# Mutational analysis of a minibinder against an acyl-CoA thioester hydrolase

The target was an acyl-CoA thioester hydrolase from Pseudomonadota, with the sequence: MSVDPRFSWPTRIYWEDTDAGGVVYHARYVAFMERARTEWMRALGYGQERMRCDHGLVFAVRSMSMDFLKPARLDDALAVTATLVQCKRASMVFAQAVHRGDETLLTAQVKIAALDATTFKPRGMDDALHAALKHLEFPESAH

The starting design was a 71-residue minibinder: SPILRTQDREVEIGGYTVRIHIEYTAEVIRPAIEKEDADGDVINLYLTLRDTGVDGLQVAIEVAEEVIRLQ

The predicted pose of the binder on its target:
């Protein structure tokens, strides 16, 4: 089975995600996208606790752009994508989208800084980790 | 496609300076070119919203709060 270069994580919408009319709060997409990035890293063998304990790293958002195209609603089944479009020693950029079937509800880019897990100051990835992630880089302009 | 209006705001949330840029459009457009980050306690948010009467600043504050909560 080949790995799809466009990682996707399934997300169901529950009442807790929505207003009284069943429309998803804009801020909830932040959590959905964070979960997708977390699961992207986990699938590669880099769960968050391993990153903290074995590599001394945590990751924090420095910048986020979001284009809210269409709302999600109660009971929707969504696919939240994550593609690593840039990998530097102390930062990454992900392109993400939220889909409902063939419909795109949201597109986003998220810039992530790698930080020392103890001091929370910027810290570069070691050579092995950086090389592993750099290999997965899939720049937007190449598509 | 035209940007119908914009809003810019700088707010302090949870020890972070959040720089917010909002564009309201009738159509899908690509986000503006990302500005360079200054340091570790600044977050840049760029939102593009359909011009439906939505309170984009309230949306941006709620988004920023969630980003910070998940740090």
């Amino acid at each position: 089975m080949s790995v799809d270069p466009r990682f996707s994580w399934p997300t169901r919408i529950y009442w807790e995600d929505t207003d009284a009319g069943g429309v998803v709060y804009h801020a909830r997409y932040v959590a959905f996208m964070e979960r997708a990035r977390t699961e992207w890293m986990r699938a590669l063998g880099y769960g968050q606790e391993r990153m903290r304990c074995d590599h001394g790293l945590v990751f924090a958002v420095r910048s986020m752009s979001m284009d809210f195209l269409k709302p999600a609603r109660l009971d929707d089944a969504l696919a939240v994508t994550a593609t690593l479009v840039q990998c530097k020693r102390a930062s990454m950029v992900f392109a993400q989208a939220v889909h409902r079937g063939d419909e795109t509800l949201l597109t986003a880019q998220v810039k992530i800084a790698a930080l020392d897990a103890t001091t929370f100051k910027p810290r570069g990835m070691d050579d092995a980790l950086h090389a592993a992630l750099k290999h997965l880089e899939f720049p937007e302009s190449a598509h | 496609s035209p940007i119908l209006r914009t809003q810019d705001r700088e707010v302090e949330i949870g020890g972070y300076t959040v720089r917010i840029h909002i564009e309201y459009t009738a159509e899908v457009i690509r986000p503006a070119i990302e500005k360079e980050d200054a340091d570790g306690d600044v977050i840049n948010l760029y939102l593009t919203l359909r011009d439906t009467g939505v309170d984009g600043l309230q949306v941006a504050i709620e988004v920023a709060e969630e980003v910070i909560r998940l740090q």

The site comprised a target strand running from Ala60 to Phe68, the adjoining Leu69, and a helix spanning His26 to Glu34. The binder's fourth strand paired with the target strand through backbone hydrogen bonds from Asn44, Tyr46 and Thr48. The binder's helix lay against the target helix, presenting Val59, Val63, Glu66, Val67 and Leu70.

No binding was measured; every structure and outcome described here was computed. Each trial was compared with the parent sequence, meaning the best design at that point.

## Trial 1. Leu45Gly/Val67Asn

For Leu45Gly/Val67Asn, the predicted outcome was a large loss of affinity. The variant could not be placed reliably on the target. In the parent, binder Val67 sat against target Val30, Val61 and Met64, a nonpolar patch offering little to an asparagine amide. Binder Leu45 only grazed target Met64, but glycine could have loosened the pairing strand. Either change may have been responsible.

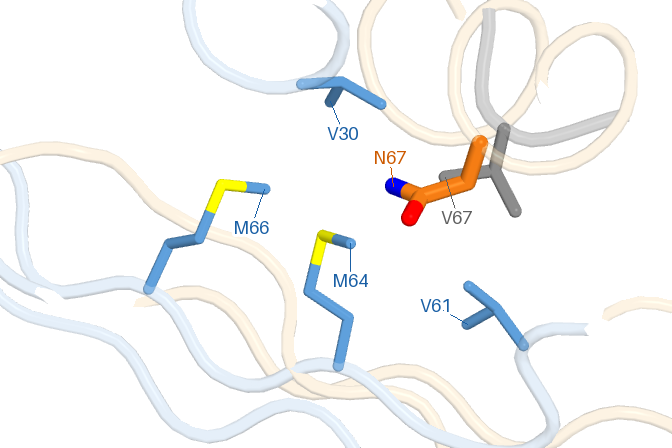
Val67Asn near target Val30, Val61, Met64 and Met66, with the variant laid onto the parent's pose (old side chain gray, new one orange, target residues blue). Each close-up shows one of several predicted models, with close polar atoms joined by dashes; the description keeps to bonds found in a majority of the models.

## Trial 2. Leu45Trp/Thr48Asn

The model suggested that Leu45Trp/Thr48Asn left affinity far lower than before. No dependable binding mode emerged. Binder Thr48 had formed backbone hydrogen bonds with target Met66 and Phe68 and rested against Asp67. Asparagine favors strands less than the β-branched threonine does, and tryptophan may have been too bulky at binder position 45, so both mutations could have disturbed the pairing.

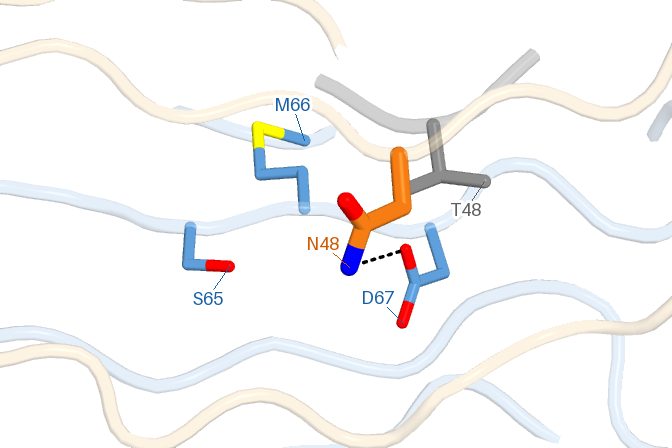
Thr48Asn beside target Ser65, Met66 and Asp67.

## Trial 3. Tyr46Leu/Leu47Arg

Tyr46Leu/Leu47Arg was predicted to destabilize the complex severely. The binder's position again became uncertain. Its Tyr46 had paired with the backbone of target Met64 and Met66, while its Leu47 lay against Met66. Placing a charged arginine against that methionine was a plausible cause, although the leucine substitution was not tested alone.

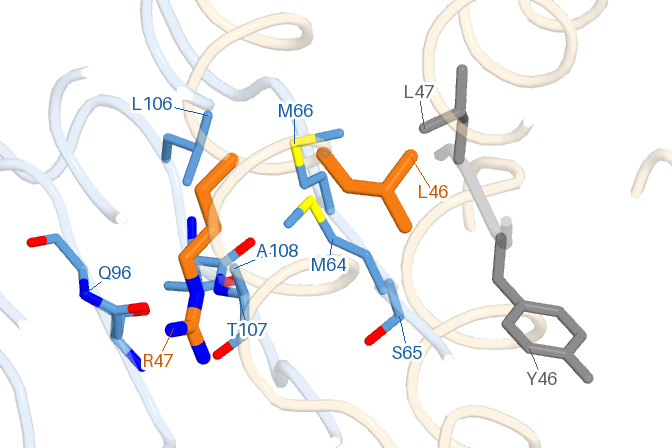
Tyr46Leu/Leu47Arg laid onto the parent's pose, with target residues including Met64, Ser65 and Met66.

## Trial 4. Val59Asn/Glu66Gly

With Val59Asn/Glu66Gly, the calculation pointed to a steep drop in affinity. It yielded no trustworthy arrangement of the two chains. Binder Val59 had contacted target His26, and binder Glu66 had touched target Ala27 and Val30 while forming a salt bridge with Arg28. Asparagine removed a nonpolar surface and glycine tends to destabilize helices, so the helix itself may have suffered.

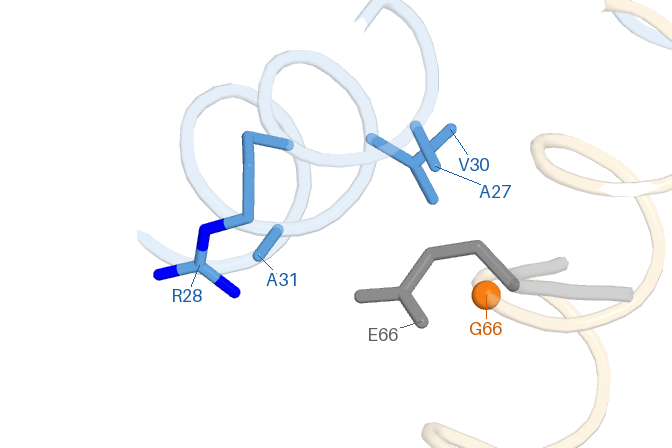
Glu66Gly opposite target Ala27, Arg28, Val30 and Ala31.

## Trial 5. Tyr46Leu/Arg50Gln/Glu66Leu

According to the model, Tyr46Leu/Arg50Gln/Glu66Leu left affinity lower than before. Binder Leu46 preserved the strand pairing, and Leu66 lay against target Val30 and Ala31. However, two salt bridges disappeared, from binder position 50 to target Asp67 and from position 66 to target Arg28. New hydrogen bonds from binder Gln50 to the target Leu69 backbone and from binder Thr48 to Asp67 apparently did not compensate.

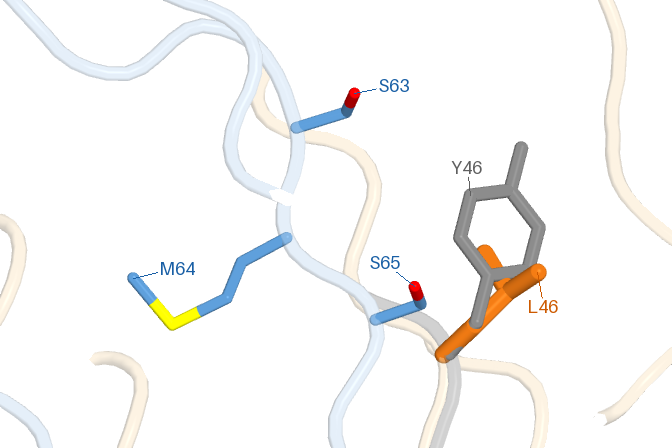
Tyr46Leu alongside target Ser63, Met64 and Ser65.

## Trial 6. Asn44Trp/Gln71Met

The computed effect of Asn44Trp/Gln71Met was a strong destabilization of the complex. No credible docked structure was obtained. Binder Asn44 had paired with the backbone of target Arg62 and Met64 and contacted Ser63, while the terminal Gln71 had hydrogen-bonded to the target Val61 backbone. Tryptophan may have crowded this end of the strand pair, but its effect could not be separated from that of methionine.

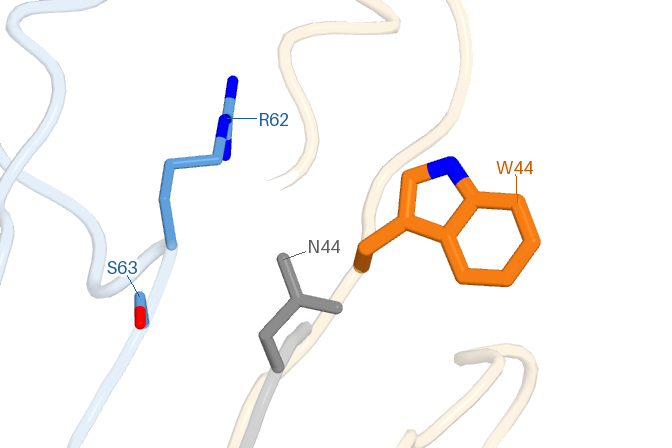
Asn44Trp near target Arg62 and Ser63, with the variant superposed on the parent's pose.

## Trial 7. Gly53Arg/Ile61Arg

For Gly53Arg/Ile61Arg, the predicted outcome was a gain of affinity. Neither binder position, one in a loop and one in the helix, touched the target consistently before or after mutation. Elsewhere, binder Asp37 gained a salt bridge with target Lys111 and binder Val54 reached target His26, while binder Glu66 lost contact with Ala27. Any benefit was therefore presumably indirect. This variant became the parent sequence.

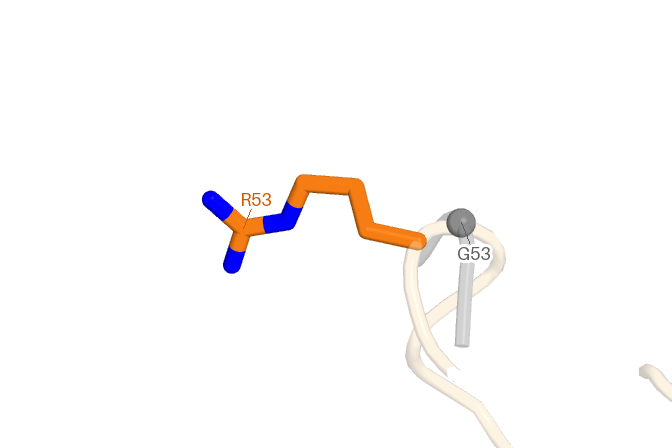
Gly53Arg, with no target residue close enough to be drawn.

## Trial 8. Tyr46Phe/Glu66Met

The model suggested that Tyr46Phe/Glu66Met left affinity about where it was. Binder Phe46 retained the backbone pairing and the contact with target Ser65, implying that the tyrosine hydroxyl added little. Binder Met66 still touched target Val30 but gave up the Arg28 salt bridge, and binder Glu34 lost a hydrogen bond to target Ser63. Neither polar interaction appeared essential, and the parent sequence was kept.

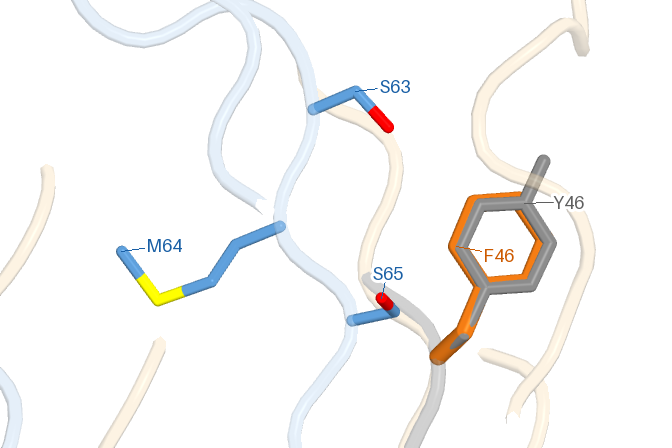
Tyr46Phe next to target Ser63, Met64 and Ser65.

## Trial 9. Glu66Met/Arg69Ala

Glu66Met/Arg69Ala was predicted to leave the stability of the complex essentially unchanged. The two mutations removed both an attraction to target Arg28, from binder Glu66, and a possible repulsion, from binder Arg69. These effects might have cancelled, although the preceding trial had tolerated Met66 with Arg69 still present. The links from binder Glu34 to target Ser63 and from binder Asp37 to target Lys111 also lapsed.

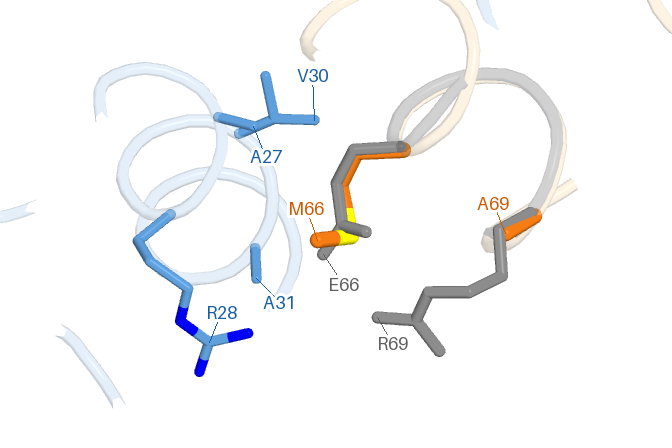
Glu66Met/Arg69Ala facing target Ala27, Arg28, Val30 and Ala31.

## Trial 10. Glu34Tyr/Glu66Val/Arg69Trp

With Glu34Tyr/Glu66Val/Arg69Trp, the calculation indicated a large loss of affinity. The binder adopted a different pose, in which its Val66 met target Ala90 and Pro122 and its Trp69 met target Arg62 and Ser91. Binder Tyr34, in the third strand, made no lasting contact in place of the hydrogen bond to Ser63. Replacing two charged helix residues with hydrophobic ones may have encouraged this alternative placement.

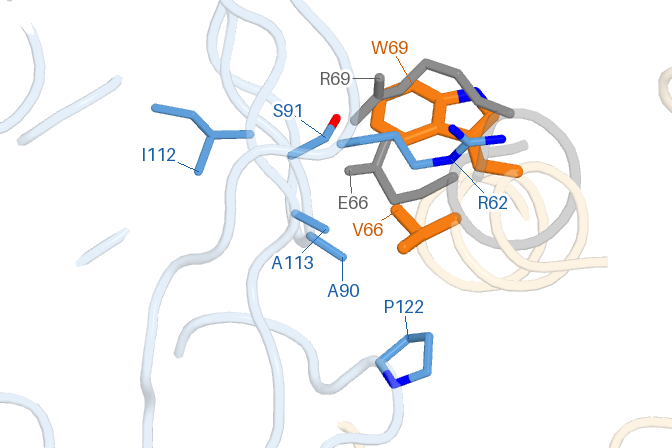
Glu66Val/Arg69Trp near target Arg62, Ala90, Ser91 and Pro122, with the parent binder laid onto the new pose.

## Trial 11. Tyr46His/Leu47Phe/Arg50Val

In the model, Tyr46His/Leu47Phe/Arg50Val left affinity much lower than before. Binder His46 maintained the strand pairing, and Phe47 contacted target Met66 and Phe68 as leucine had. Binder Val50 added backbone bonding to Phe68 and touched target Leu69, but could not form the salt bridge with Asp67. That loss, shared with Trial 5, suggested a role for Arg50, although these modest contact changes did not fully explain so large a decline.

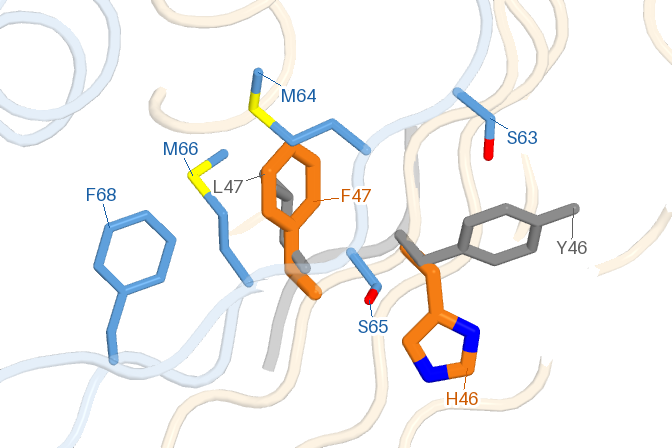
Tyr46His/Leu47Phe along target Ser63 to Met66 and Phe68.

## Trial 12. Glu34Leu/Leu45Met

Glu34Leu/Leu45Met had no appreciable effect on the computed stability of the complex. Binder Leu34 exchanged the hydrogen bond to target Ser63 for packing against Ser63, Met64, Gln109, Val110 and Lys111, a broader contact that brought no evident advantage. Binder Met45 only brushed target Met64, like the leucine before it. A flexible, similarly sized hydrophobic residue thus seemed acceptable there, in contrast to the variants carrying glycine or tryptophan.

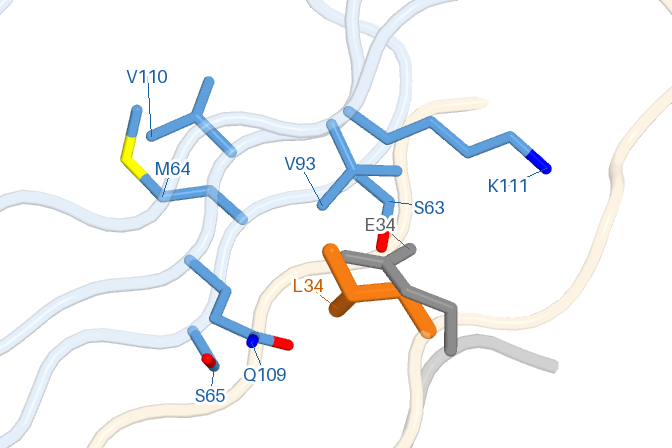
Glu34Leu among target Ser63, Met64, Gln109, Val110 and Lys111.

## Trial 13. Glu34Trp/Gln71Ile

For Glu34Trp/Gln71Ile, the predicted outcome was no real change in affinity. Binder Trp34 rested on target Ser63, while Ile71 kept the contact with target Ala60 but lost the hydrogen bond to the Val61 backbone. Tolerance of a hydrophobic terminal residue cast further suspicion on Trp44 in Trial 6, without proving it responsible.

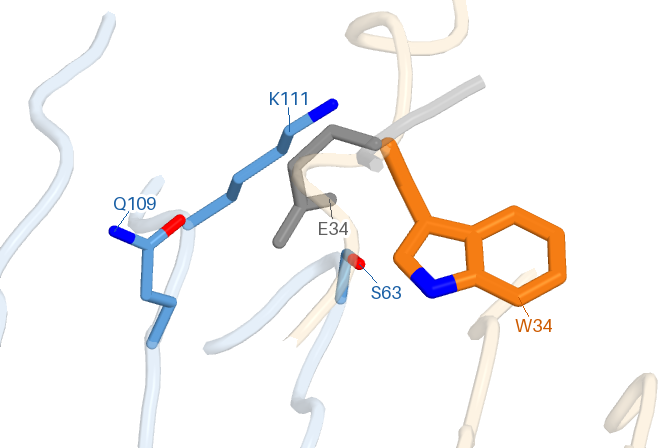
Glu34Trp near target Ser63, Gln109 and Lys111.

## Trial 14. Glu34Thr/Asn44Met/Leu70Trp

The model suggested that Glu34Thr/Asn44Met/Leu70Trp left affinity roughly as before. Binder Thr34 and Met44 both touched target Ser63 without hydrogen-bonding to it, and Met44 preserved the backbone pairing with Arg62 and Met64. Near the helix end, binder Trp70 contacted target Ala31 and Glu34 but no longer Val30. Main-chain bonding appeared to matter more at position 44 than the asparagine amide did.

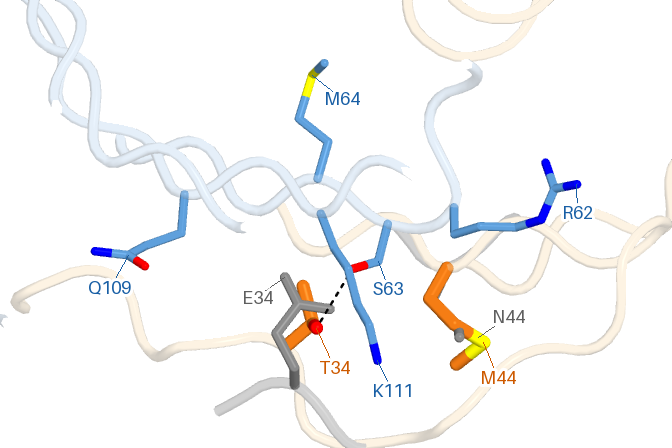
Asn44Met/Glu34Thr with target Arg62, Ser63, Met64, Gln109 and Lys111.

## Trial 15. Glu66Ala/Leu70Met

Glu66Ala/Leu70Met was predicted to leave the complex about as stable as before. Binder Met70 reproduced the contacts of leucine with target Val30, Ala31 and Glu34, and binder Ala66 still reached Val30. The Arg28 salt bridge again appeared dispensable. Since alanine favors helices, its loss in Trial 4 probably mattered less than the introduction of glycine or of Asn59.

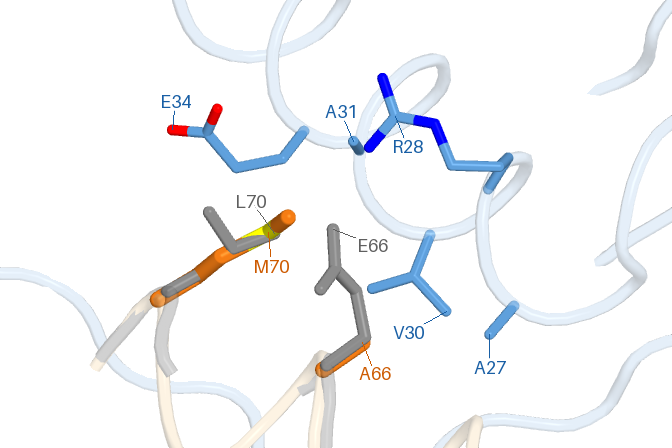
Leu70Met/Glu66Ala against target Ala27, Arg28, Val30, Ala31 and Glu34.

## Trial 16. Tyr16Phe/Ala38Pro

With Tyr16Phe/Ala38Pro, the calculation indicated a gain of affinity. Both binder residues had previously only skimmed target Arg62. Phe16, in the second strand, now packed against it, and Pro38, in a loop, contacted target Arg62, Ser91, Lys111 and Ala113. Binder Ile43 also reached Arg62, Ile33 met target Val110, and Gln71 moved its hydrogen bond from Val61 to Arg62, although Asp37 lost its salt bridge.

Proline may have stiffened the loop while adding nonpolar surface beside the long target side chains, but neither mutation was tested alone. Both were carried forward in the new parent sequence.

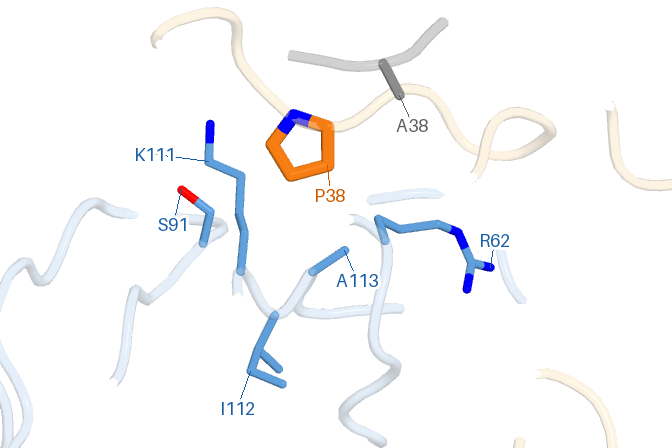
Ala38Pro near target Arg62, Ser91, Lys111 and Ala113, with the parent binder laid onto the new pose.

## Trial 17. Lys35Leu/Tyr46Glu/Arg61Ile

The model suggested that Lys35Leu/Tyr46Glu/Arg61Ile left affinity higher than before. Binder Lys35 had lain at the margin of target Lys88 and Lys111, so leucine may have relieved a repulsion. Binder Glu46 retained the backbone pairing and Ser65 contact, and position 61 returned to its original isoleucine, still without touching the target.

The pose shifted, bringing binder Leu47, Arg50 and Val63 against target Phe68, Leu69 and His26, respectively. Binder Phe16, Val28 and Ile29 lost their respective contacts with target Arg62, Leu69 and Asp67. The gain could not be assigned to one mutation, and all three entered the parent sequence.

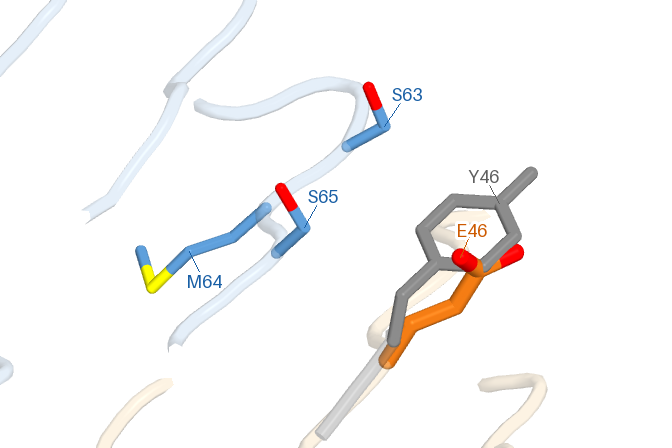
Tyr46Glu beside target Ser63, Met64 and Ser65.

## Trial 18. Ile43Val/Asn44Ser

Ile43Val/Asn44Ser left the predicted stability of the complex practically unchanged. Binder Val43 touched target Val61 as well as Arg62, and Gln71 regained its bond to the Val61 backbone. Binder Ser44 kept the pairing with target Arg62 and Met64, again consistent with a mainly backbone role. The parent sequence was retained.

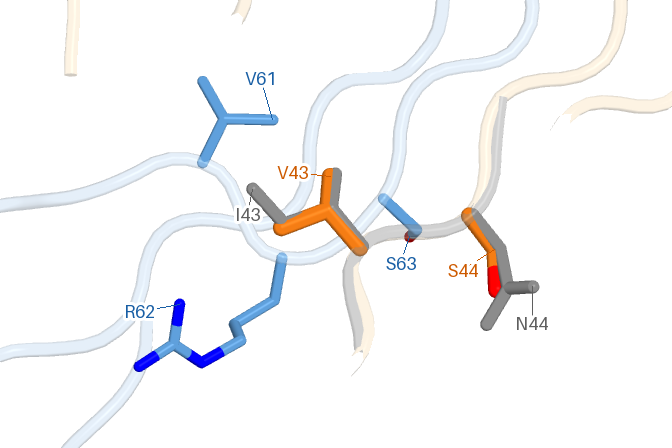
Asn44Ser/Ile43Val along target Val61, Arg62 and Ser63.

## The final design and the preferences of the site

The best design was the variant from Trial 17: SPILRTQDREVEIGGFTVRIHIEYTAEVIRPAIELEDPDGDVINLELTLRDTRVDGLQVAIEVAEEVIRLQ

It differed from the start by Tyr16Phe/Lys35Leu/Ala38Pro/Tyr46Glu/Gly53Arg. Its interface was modelled with confidence, and its predicted binding was far better than that of the starting design.

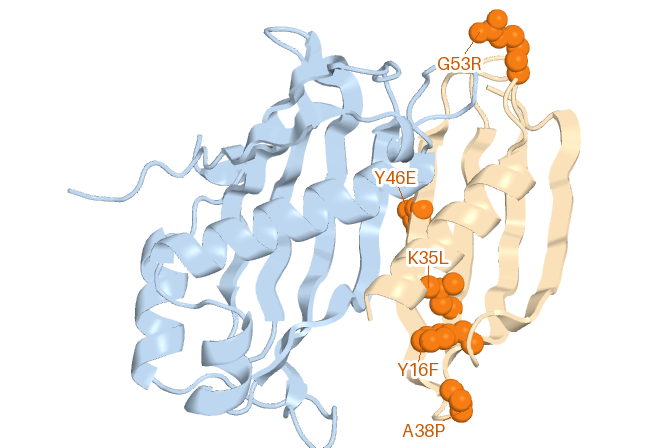
The final complex, with the target in pale blue, the binder in pale orange and side chains that differ from the start as orange spheres.

The predictions favored an intact strand pairing between binder positions 44, 46 and 48 and the backbone of target Arg62, Met64, Met66 and Phe68. Position 44 accepted asparagine, methionine or serine, position 46 accepted tyrosine, phenylalanine or glutamate, and position 48 retained threonine. Alongside these, binder Leu47 and Leu49 covered target Met66 and Phe68, and Arg50 supplied a positive charge for Asp67. Both variants lacking that arginine fared worse, though each carried other mutations.

Against the target helix, the predictions favored keeping small hydrophobic residues at binder positions 59, 63 and 67, facing His26, Ala27 and Val30, with a larger one at position 70. Binder positions 34, 66 and 71 tolerated several side chains without benefit. The computed gains instead came with sets of largely peripheral changes, including proline at position 38 and removal of the lysine at position 35.

The changes to avoid, inferred from combined mutations, were glycine within the binding strand or helix, tryptophan at positions 44 or 45, asparagine at position 48, polar or charged residues at positions 47, 59 and 67, and joint hydrophobic replacement of positions 66 and 69 with valine and tryptophan.